Design review of a minibinder against a cyanobacterial DUF1877 protein

The surface covered by the binder on this DUF1877 domain-containing protein from Cyanobacteriota was made of several helical stretches and their neighbouring loops, with many glutamates and aspartates set among aromatic and aliphatic side chains. The binder, a 64-residue miniprotein, faced it with its first and third helices and its C-terminal end. All structures and binding effects described here were predicted by computation, and none was measured in a laboratory.

Target sequence: MTVRSEVCKMNAYLIKIAQVNSESVIRSADAVQKTIKDAQNNTNRILNLDESWCGIHFVMTGEYPIPRQEALQRGISWDDDSLENVLMGGSPTQYRTKLDVARYLKPKEVAKVAEKLSNLTVKQFEEWYDPEALMEEHIPPEIWDEGSEPRGWLISYFMKLVEFYKATTASGEGLLIYID

Starting binder sequence: SPEDEVRYLAAQAKQAGDFDADEVVDKLEAYLDRAEARSGVPISDEERGRLKRRIRRKLARLHA

Here is the predicted structure of the unmutated complex.
Amino acid sequence: MTVRSEVCKMNAYLIKIAQVNSESVIRSADAVQKTIKDAQNNTNRILNLDESWCGIHFVMTGEYPIPRQEALQRGISWDDDSLENVLMGGSPTQYRTKLDVARYLKPKEVAKVAEKLSNLTVKQFEEWYDPEALMEEHIPPEIWDEGSEPRGWLISYFMKLVEFYKATTASGEGLLIYID
Amino acid sequence: SPEDEVRYLAAQAKQAGDFDADEVVDKLEAYLDRAEARSGVPISDEERGRLKRRIRRKLARLHA
């Protein structure tokens, strides 16, 4: 079973983390678990990308997403300024998820990623959207040849992701990212 | 693997800063020829086409 077949049924989540809580989420799986639970009652602090995250990642980077641990094992790396960091960046936490572990970007890392992400306009994202390429590479959820609806769906989530990074940067916060 | 080589060549092009995409694709093709010779397993024209499209997408993103 490949990583790609497993990720097609998983959602990506991003949660704003107040700076005071940075150390605890890095060092404590219980702190991460409580953060995830509390976010269910405070929806402005969490973004659920649903199954759109693989498509967004592919359009932004030209690649399917690779968990950081797998990338290290295969000798794959990317620069601090790569858009791969939008969903696959950050430092590992102690909280295990279905794909890997939840990852944390500290406020300075969030701001750096947000700056790179803000340079990618919606128009550029639309120009890079290529349903034939998405189907060729079997990018989940493999709906890209079903007319125009998947395009609008993906762009809508991309815009939410951009705004979430922008808002998090503006408040000086970190981000917890996990795929489950 | 061919997919890992795509990532490596794109990373190398990014580090160089000024790259010619056709030259990068030629390097990929040369790698694929060597991999085929070593393994004895043919790499189809369809697979070569897919890998070339993949690396061109990565290179295009480097200028964004």
């Amino acid at each position: 079973m490949t990583v790609r077949s497993e990720v097609c049924k998983m959602n990506a989540y991003l949660i704003k983390i107040a700076q005071v809580n940075s150390e605890s989420v890095i060092r404590s799986a219980d702190a991460v678990q409580k953060t995830i639970k509390d976010a269910q009652n405070n929806t402005n602090r969490i973004l659920n990308l649903d199954e759109s995250w693989c498509g967004i990642h592919f359009v932004m980077t030209g690649e399917y997403p690779i968990p950081r641990q797998e990338a290290l094992q295969r000798g794959i790396s990317w620069d601090d300024d790569s858009l791969e960091n939008v969903l696959m960046g950050g430092s590992p936490t102690q909280y295990r998820t279905k794909l890997d572990v939840a990852r944390y970007l500290k406020p300075k890392e969030v701001a750096k990623v947000a700056e790179k992400l803000s340079n990618l306009t919606v128009k550029q994202f639309e120009e890079w959207y290529d349903p034939e390429a998405l189907m060729e590479e079997h990018i989940p959820p493999e709906i890209w040849d079903e007319g125009s609806e998947p395009r609008g769906w993906l762009i809508s989530y991309f815009m939410k992701l951009v705004e979430f990074y922008k808002a998090t940067t503006a408040s000086g916060e970190g981000l917890l990212i996990y795929i489950d | 693997s061919p997919e890992d080589e795509v990532r490596y060549l794109a990373a190398q092009a990014k580090q160089a800063g000024d790259f010619d995409a056709d030259e990068v694709v030629d390097k990929l093709e040369a790698y694929l020829d060597r991999a085929e010779a070593r393994s004895g397993v043919p790499i189809s024209d369809e697979e070569r086409g897919r890998l070339k499209r993949r690396i061109r997408r990565k290179l295009a993103r480097l200028h964004a």

At the start, the binder's first helix presented Asp4, Arg7 and Lys14 to the target. Its third helix presented Arg50, Arg53, Arg54, Arg57, Lys58 and Arg61, and Ala64 ended the chain. Each step made an edit to the current lead, initially this starting design, and was judged against it.

The first step changed binder arginine 53 to lysine, and computed binding went down. Arg53 had formed a salt bridge from the third helix to target Glu136, and the lysine formed one too. The contacts therefore did not explain the loss, although arginine's longer reach and broad guanidinium group may pair better with that carboxylate than lysine's compact amine does.

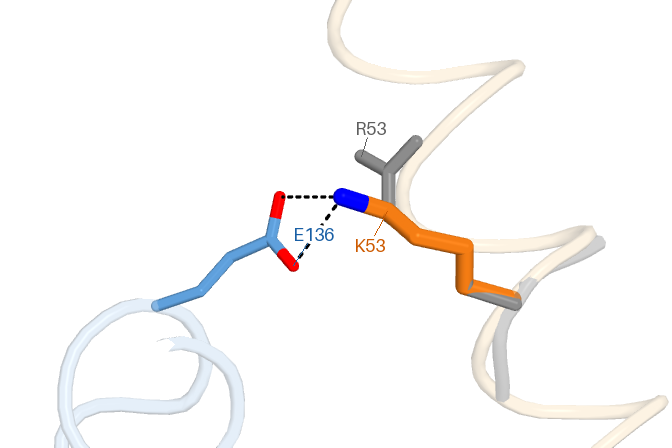
Arginine 53 to lysine beside target Glu136, with the old side chain in gray, the new one in orange and the target in blue. Only one of the repeated predictions is pictured each time, with dashes for its possible hydrogen bonds; the text counts only contacts that most of the models share.

In the first helix, changing arginine 7 to serine left predicted affinity about the same. The arginine had lain against target Glu63, Ile66 and Ile76, formed salt bridges with Glu63 and Glu84, and hydrogen-bonded to the backbone of Tyr64. Serine only grazed Ile76, and binder Arg54 also lost its salt bridge to target Glu137. Arg7 thus appeared to contribute less than its contacts suggested, but the edit offered no gain and was not kept.

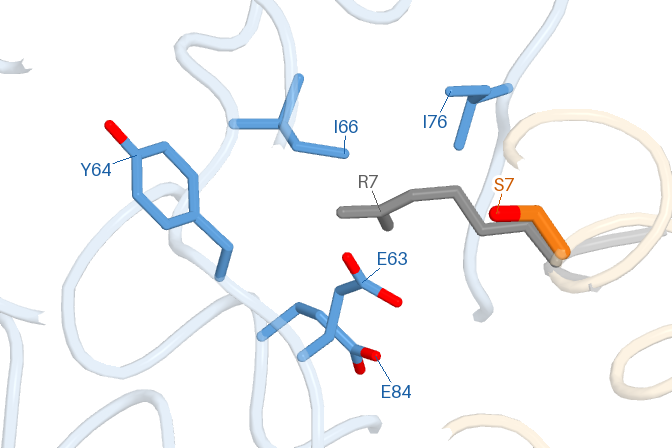
Arginine 7 to serine, with target Glu63, Tyr64, Ile66, Ile76 and Glu84.

Changing arginine 53 to tyrosine was expected to reduce affinity greatly. Where the arginine had paired with target Glu136, the tyrosine could not be placed reliably, so its contacts were unknown. Removing a positive charge opposite a glutamate was a plausible cause.

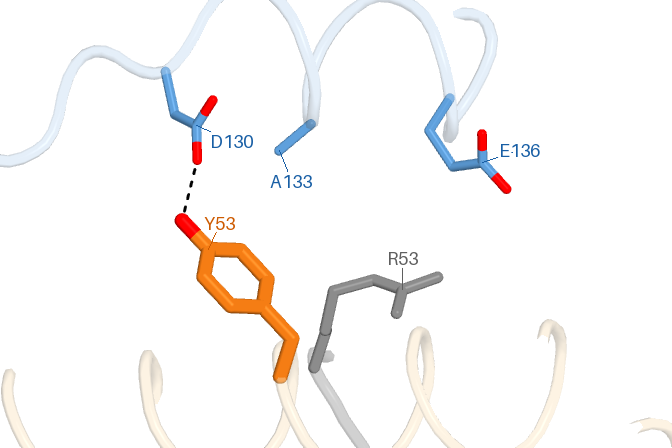
Arginine 53 to tyrosine, near target Asp130, Ala133 and Glu136.

One turn along the third helix, arginine 57 was changed to phenylalanine, and the modelled interface deteriorated sharply. Arg57 had rested against target Phe58 and Ala133 while forming a salt bridge with Glu137. The ring preserved that packing and added target Gly62, but could not replace the charge pair. Elsewhere, binder Arg54 gained a hydrogen bond to the Gly62 backbone, binder Arg61 lost its packing there, and binder Arg7 let go of target Tyr64 and Ile66. Nonpolar contact alone seemed insufficient at position 57.

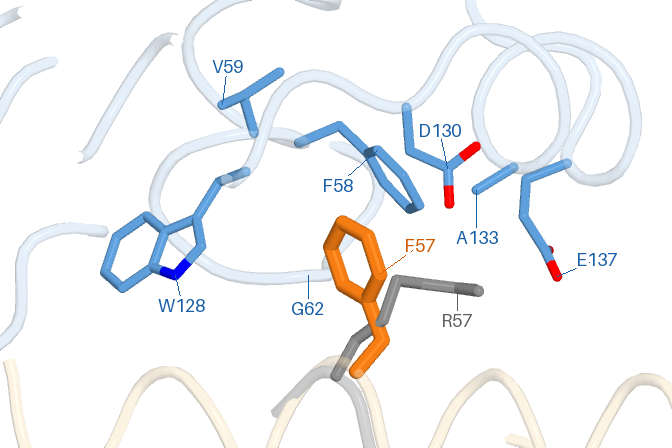
Arginine 57 to phenylalanine, among target Phe58, Gly62, Ala133 and Glu137.

With the edit of arginine 50 to histidine, predicted affinity was lower. Both side chains lay against target Glu136 and Glu137, but the salt bridge to Glu137 became a hydrogen bond. Histidine is mostly uncharged at neutral pH, so it probably offered less attraction to these adjacent acids.

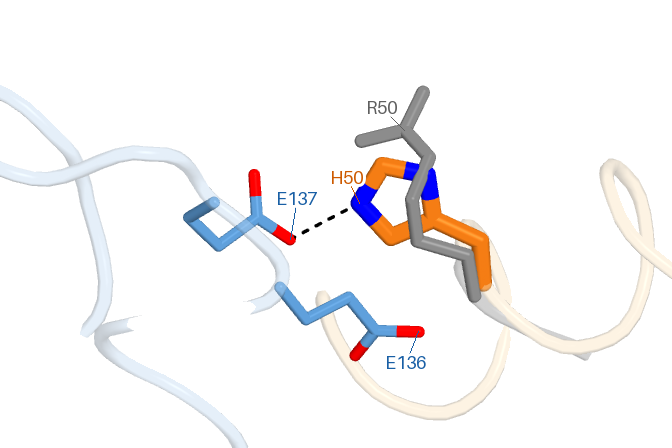
Arginine 50 to histidine, beside target Glu136 and Glu137.

Computed binding fell steeply when arginine 57 was changed to glutamate. No dependable arrangement emerged to compare with the arginine's contacts. The edit put a negative charge where a positive one had paired with target Glu137, which made repulsion a reasonable inference.

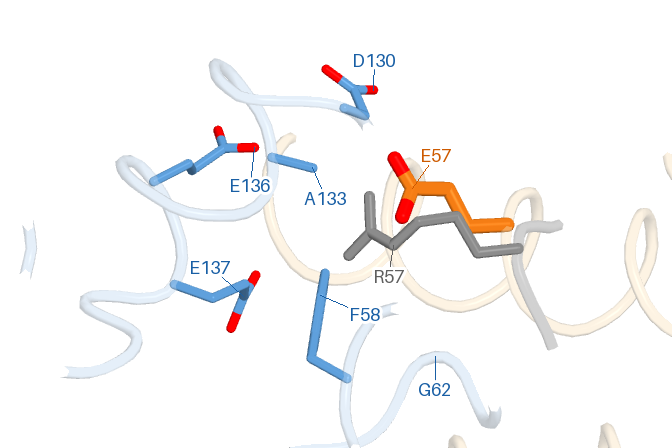
Arginine 57 to glutamate, with target Phe58, Asp130, Glu136 and Glu137.

Changing arginine 57 to glutamine lowered predicted affinity. The glutamine hydrogen-bonded to target Asp130 but gave up the packing against Phe58 and Ala133 and the salt bridge to Glu137. Binder Arg54 gained a hydrogen bond to the backbone of target Gly62, while binder Arg7 lost its bond to target Tyr64. The loss was smaller than with phenylalanine or glutamate, perhaps because a neutral, flexible, polar side chain is easier to accommodate among acids.

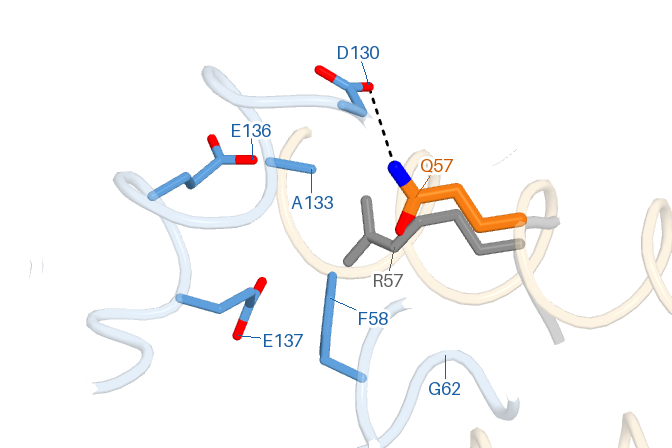
Arginine 57 to glutamine, with target Phe58, Asp130, Ala133 and Glu137.

The edit of arginine 53 to histidine sent computed binding far down. As with tyrosine, the model gave no trustworthy placement for the new residue. Taken together, the edits here suggested that target Glu136 was best served by a long, positively charged partner, with lysine a partial substitute and the rings much poorer ones.

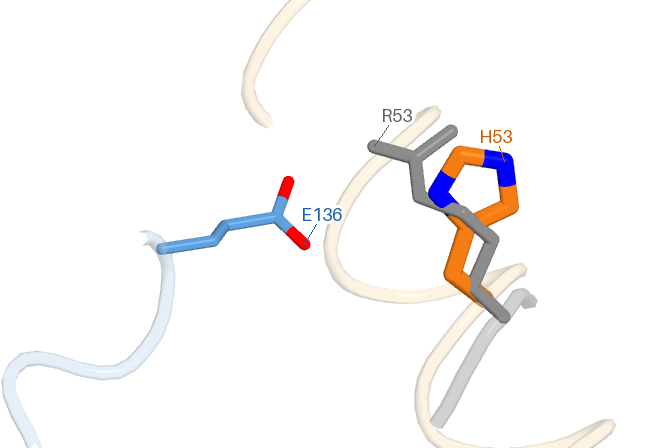
Arginine 53 to histidine, next to target Glu136.

Predicted affinity was much lower after changing arginine 57 to valine. The resulting geometry was too uncertain to read contacts from. Valine is short, uncharged and branched near the backbone, so it could not be expected to replace the bridge to target Glu137, and it may also have suited the helix poorly.

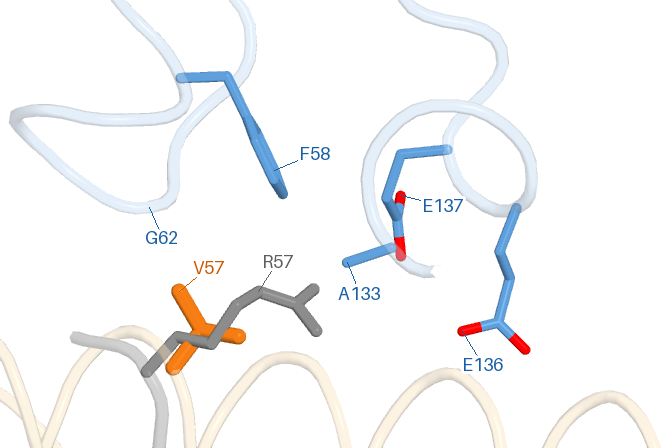
Arginine 57 to valine, near target Phe58, Gly62, Ala133 and Glu137.

Back in the first helix, changing aspartate 4 to glutamate made no appreciable difference to computed binding. The longer acid kept the salt bridge with target Arg74 and also reached Ile76. Either acid seemed adequate for that pairing, and the aspartate stayed.

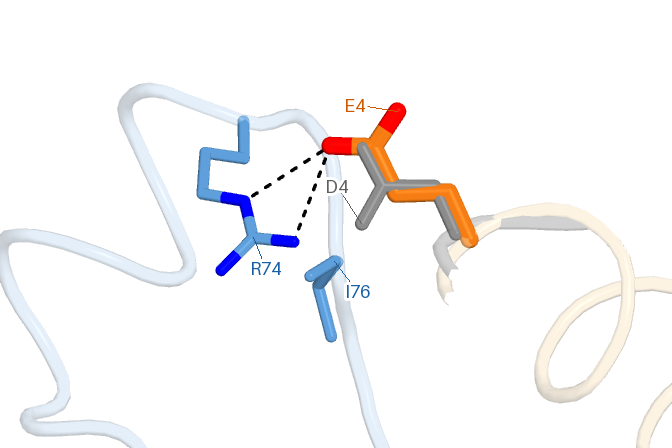
Aspartate 4 to glutamate, with target Arg74 and Ile76.

Near the end of the third helix, changing alanine 60 to tryptophan was expected to reduce affinity. The alanine had only brushed target Trp128, whereas the tryptophan lay against both Glu127 and Trp128. These added contacts did not account for the loss, though fitting a bulky ring beside a charged residue may have carried a cost. The starting design remained the current lead.

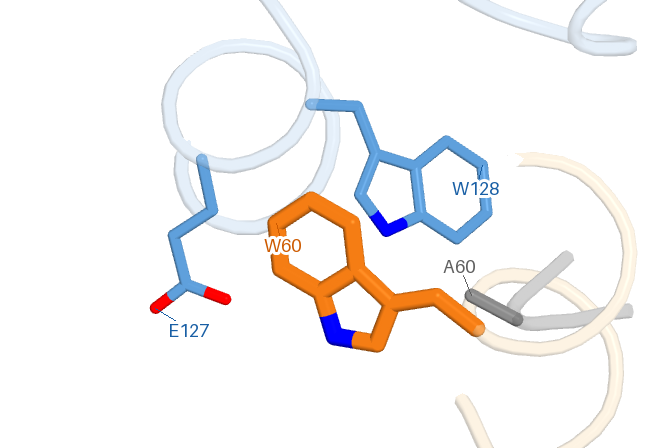
Alanine 60 to tryptophan, beside target Glu127 and Trp128.

At the binder's C terminus, alanine 64 was changed to leucine, and the modelled interface improved. Alanine had touched only target Trp128. Leucine kept that contact and extended to Leu83, Asn119 and Leu120, while its backbone hydrogen-bonded to target Lys116. The larger aliphatic side chain probably buried more of a largely nonpolar patch that a methyl group could not span. This design became the current lead, and Leu64 was carried forward.

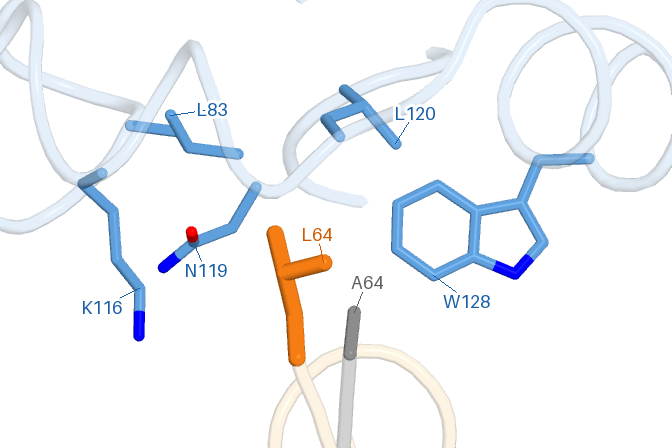
Alanine 64 to leucine, among target Leu83, Lys116, Asn119, Leu120 and Trp128.

Changing the new leucine 64 to glutamine brought computed binding down. Glutamine lay against target Gln124 and Trp128, without the contacts to Leu83, Asn119 and Leu120 or the hydrogen bond to Lys116. Binder Lys14 gained a salt bridge with target Asp81, and binder Arg7 was no longer close to the like charge of target Arg74, but these shifts did not compensate. Since glutamine is similar to leucine in size, nonpolar character seemed to matter here, and the leucine was retained.

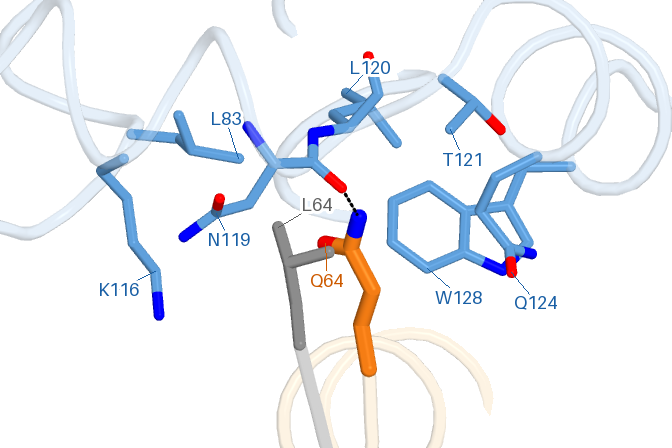
Leucine 64 to glutamine, with target Leu83, Leu120, Gln124 and Trp128.

The edit of arginine 57 to phenylalanine was repeated with Leu64 in place, and predicted affinity was far lower. The ring contacted target Phe58, Gly62, Asp130 and Ala133, but the salt bridge to Glu137 was gone. Binder Arg54 and Arg61 gained hydrogen bonds to the backbones of target Gly62 and Trp128 respectively, and Arg61 lost its packing against Gly62. Once again, broader contact apparently could not make up for the missing charge.

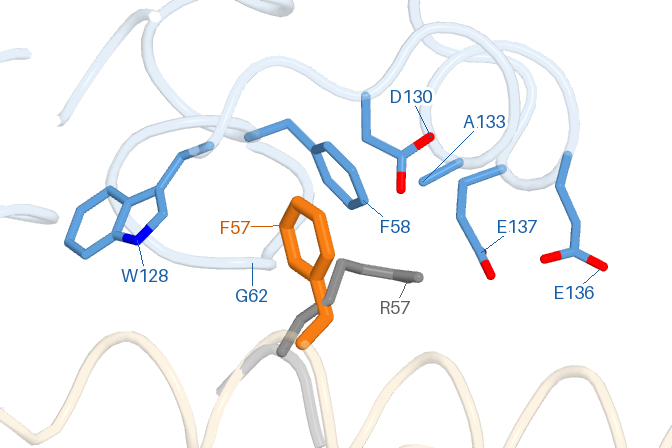
Arginine 57 to phenylalanine, with target Phe58, Gly62, Asp130, Ala133 and Glu137.

Arginine 57 to glutamine was also repeated on the current lead, and the modelled interface deteriorated. This time the glutamine made only glancing contact with target Phe58, Asp130 and Ala133, and nothing replaced the bridge to Glu137. The close approach of binder Arg7 to target Arg74 was relieved, yet the preference for Arg57 held with either residue at the C terminus.

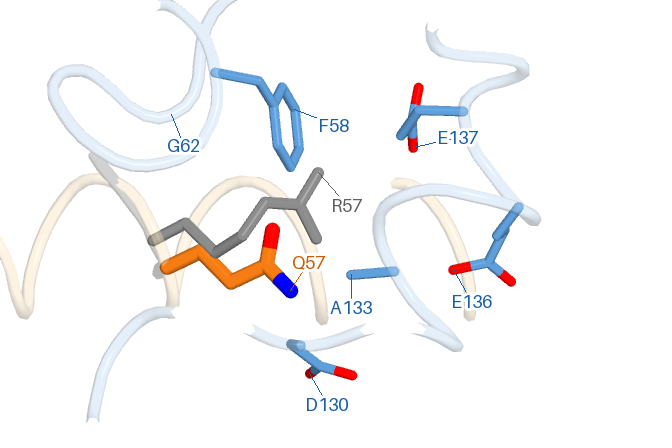
Arginine 57 to glutamine, near target Phe58, Asp130, Ala133 and Glu137.

When arginine 54 in the third helix was changed to phenylalanine, computed binding went up greatly. In the current lead, Arg54 had formed a salt bridge with target Glu63, but it lacked its original bridge to Glu137 and sat close to the positive charge of target Arg4. Phenylalanine rested against Glu63 and removed that like-charge pairing. Nearby, binder Arg57 gained packing and a backbone hydrogen bond at target Gly62, and binder Lys58 gained a salt bridge with target Glu84. Relief of repulsion, the ring's own packing and better seating of its neighbours may all have helped, and this step could not separate them. The design with Phe54 and Leu64 became the current lead.

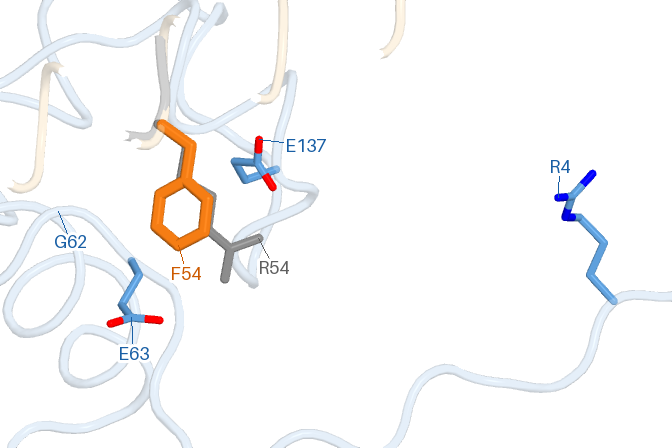
Arginine 54 to phenylalanine, among target Arg4, Gly62, Glu63 and Glu137.

Changing alanine 60 to glycine left the modelled interface about as good as before. Each residue made only marginal contact with target Trp128, so the methyl group appeared to add little. The alanine was kept.

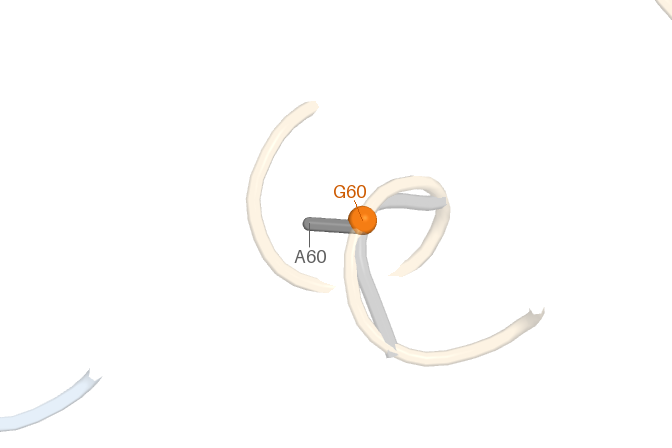
Alanine 60 to glycine, with no target residue near enough to be drawn.

With arginine 7 changed to isoleucine, predicted affinity was essentially unchanged, and the edit was not adopted. Isoleucine stayed against target Ile76 and lost the packing and salt bridge with Glu63, but it also removed a positive charge from beside target Arg74. Those effects may have offset one another. As with serine earlier, the result suggested that the arginine brought little net benefit.

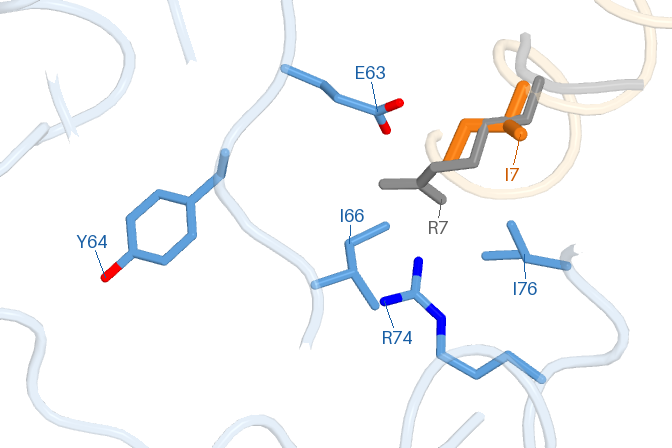
Arginine 7 to isoleucine, with target Glu63, Tyr64, Ile66, Arg74 and Ile76.

The best design overall carried two edits, alanine 64 to leucine and arginine 54 to phenylalanine. Its predicted affinity was far higher than that of the starting design, and its interface was modelled with confidence.

Final binder sequence: SPEDEVRYLAAQAKQAGDFDADEVVDKLEAYLDRAEARSGVPISDEERGRLKRFIRRKLARLHL

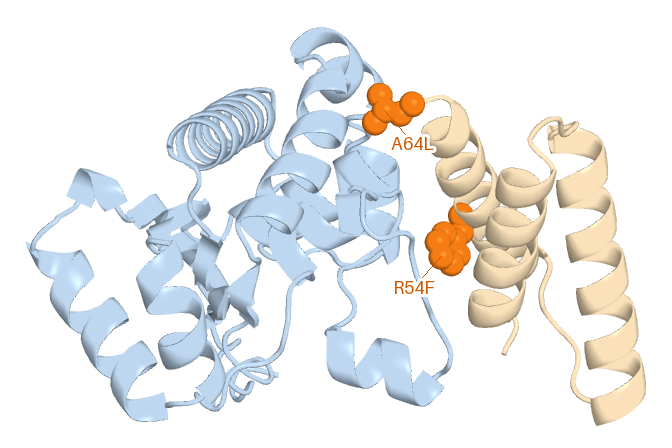
The whole final complex, with the target in pale blue, the binder in pale orange and the changed side chains, Phe54 and Leu64, as orange spheres.

Against this target, the predictions favored long, positively charged side chains on the third helix facing target Glu136 and Glu137. Binder Arg50, Arg53 and Arg57 outperformed every replacement tried, including lysine at position 53. The substitutions most to be avoided were tyrosine or histidine at 53 and phenylalanine, valine or glutamate at 57. Binder Lys14, Lys58 and Arg61 also contacted the target in the final model, but they were never edited, so their importance remained untested.

Other binder positions were more forgiving. Position 4 accepted either acid opposite target Arg74, and position 7 tolerated serine and isoleucine. Position 60 did equally well with alanine or glycine, although tryptophan was disfavored despite its added contact.

The predicted gains came from nonpolar side chains at particular sites. At binder position 54, beside target Glu63 and near target Arg4, phenylalanine was strongly preferred to arginine, so positive charge was not useful everywhere on this acidic surface. At position 64, leucine suited the patch around target Leu83, Leu120 and Trp128 better than small alanine or polar glutamine. Overall, the predictions favored a binder that kept its arginines at 50, 53 and 57, set an aromatic ring among them at 54, stayed small at 60 and ended in a leucine.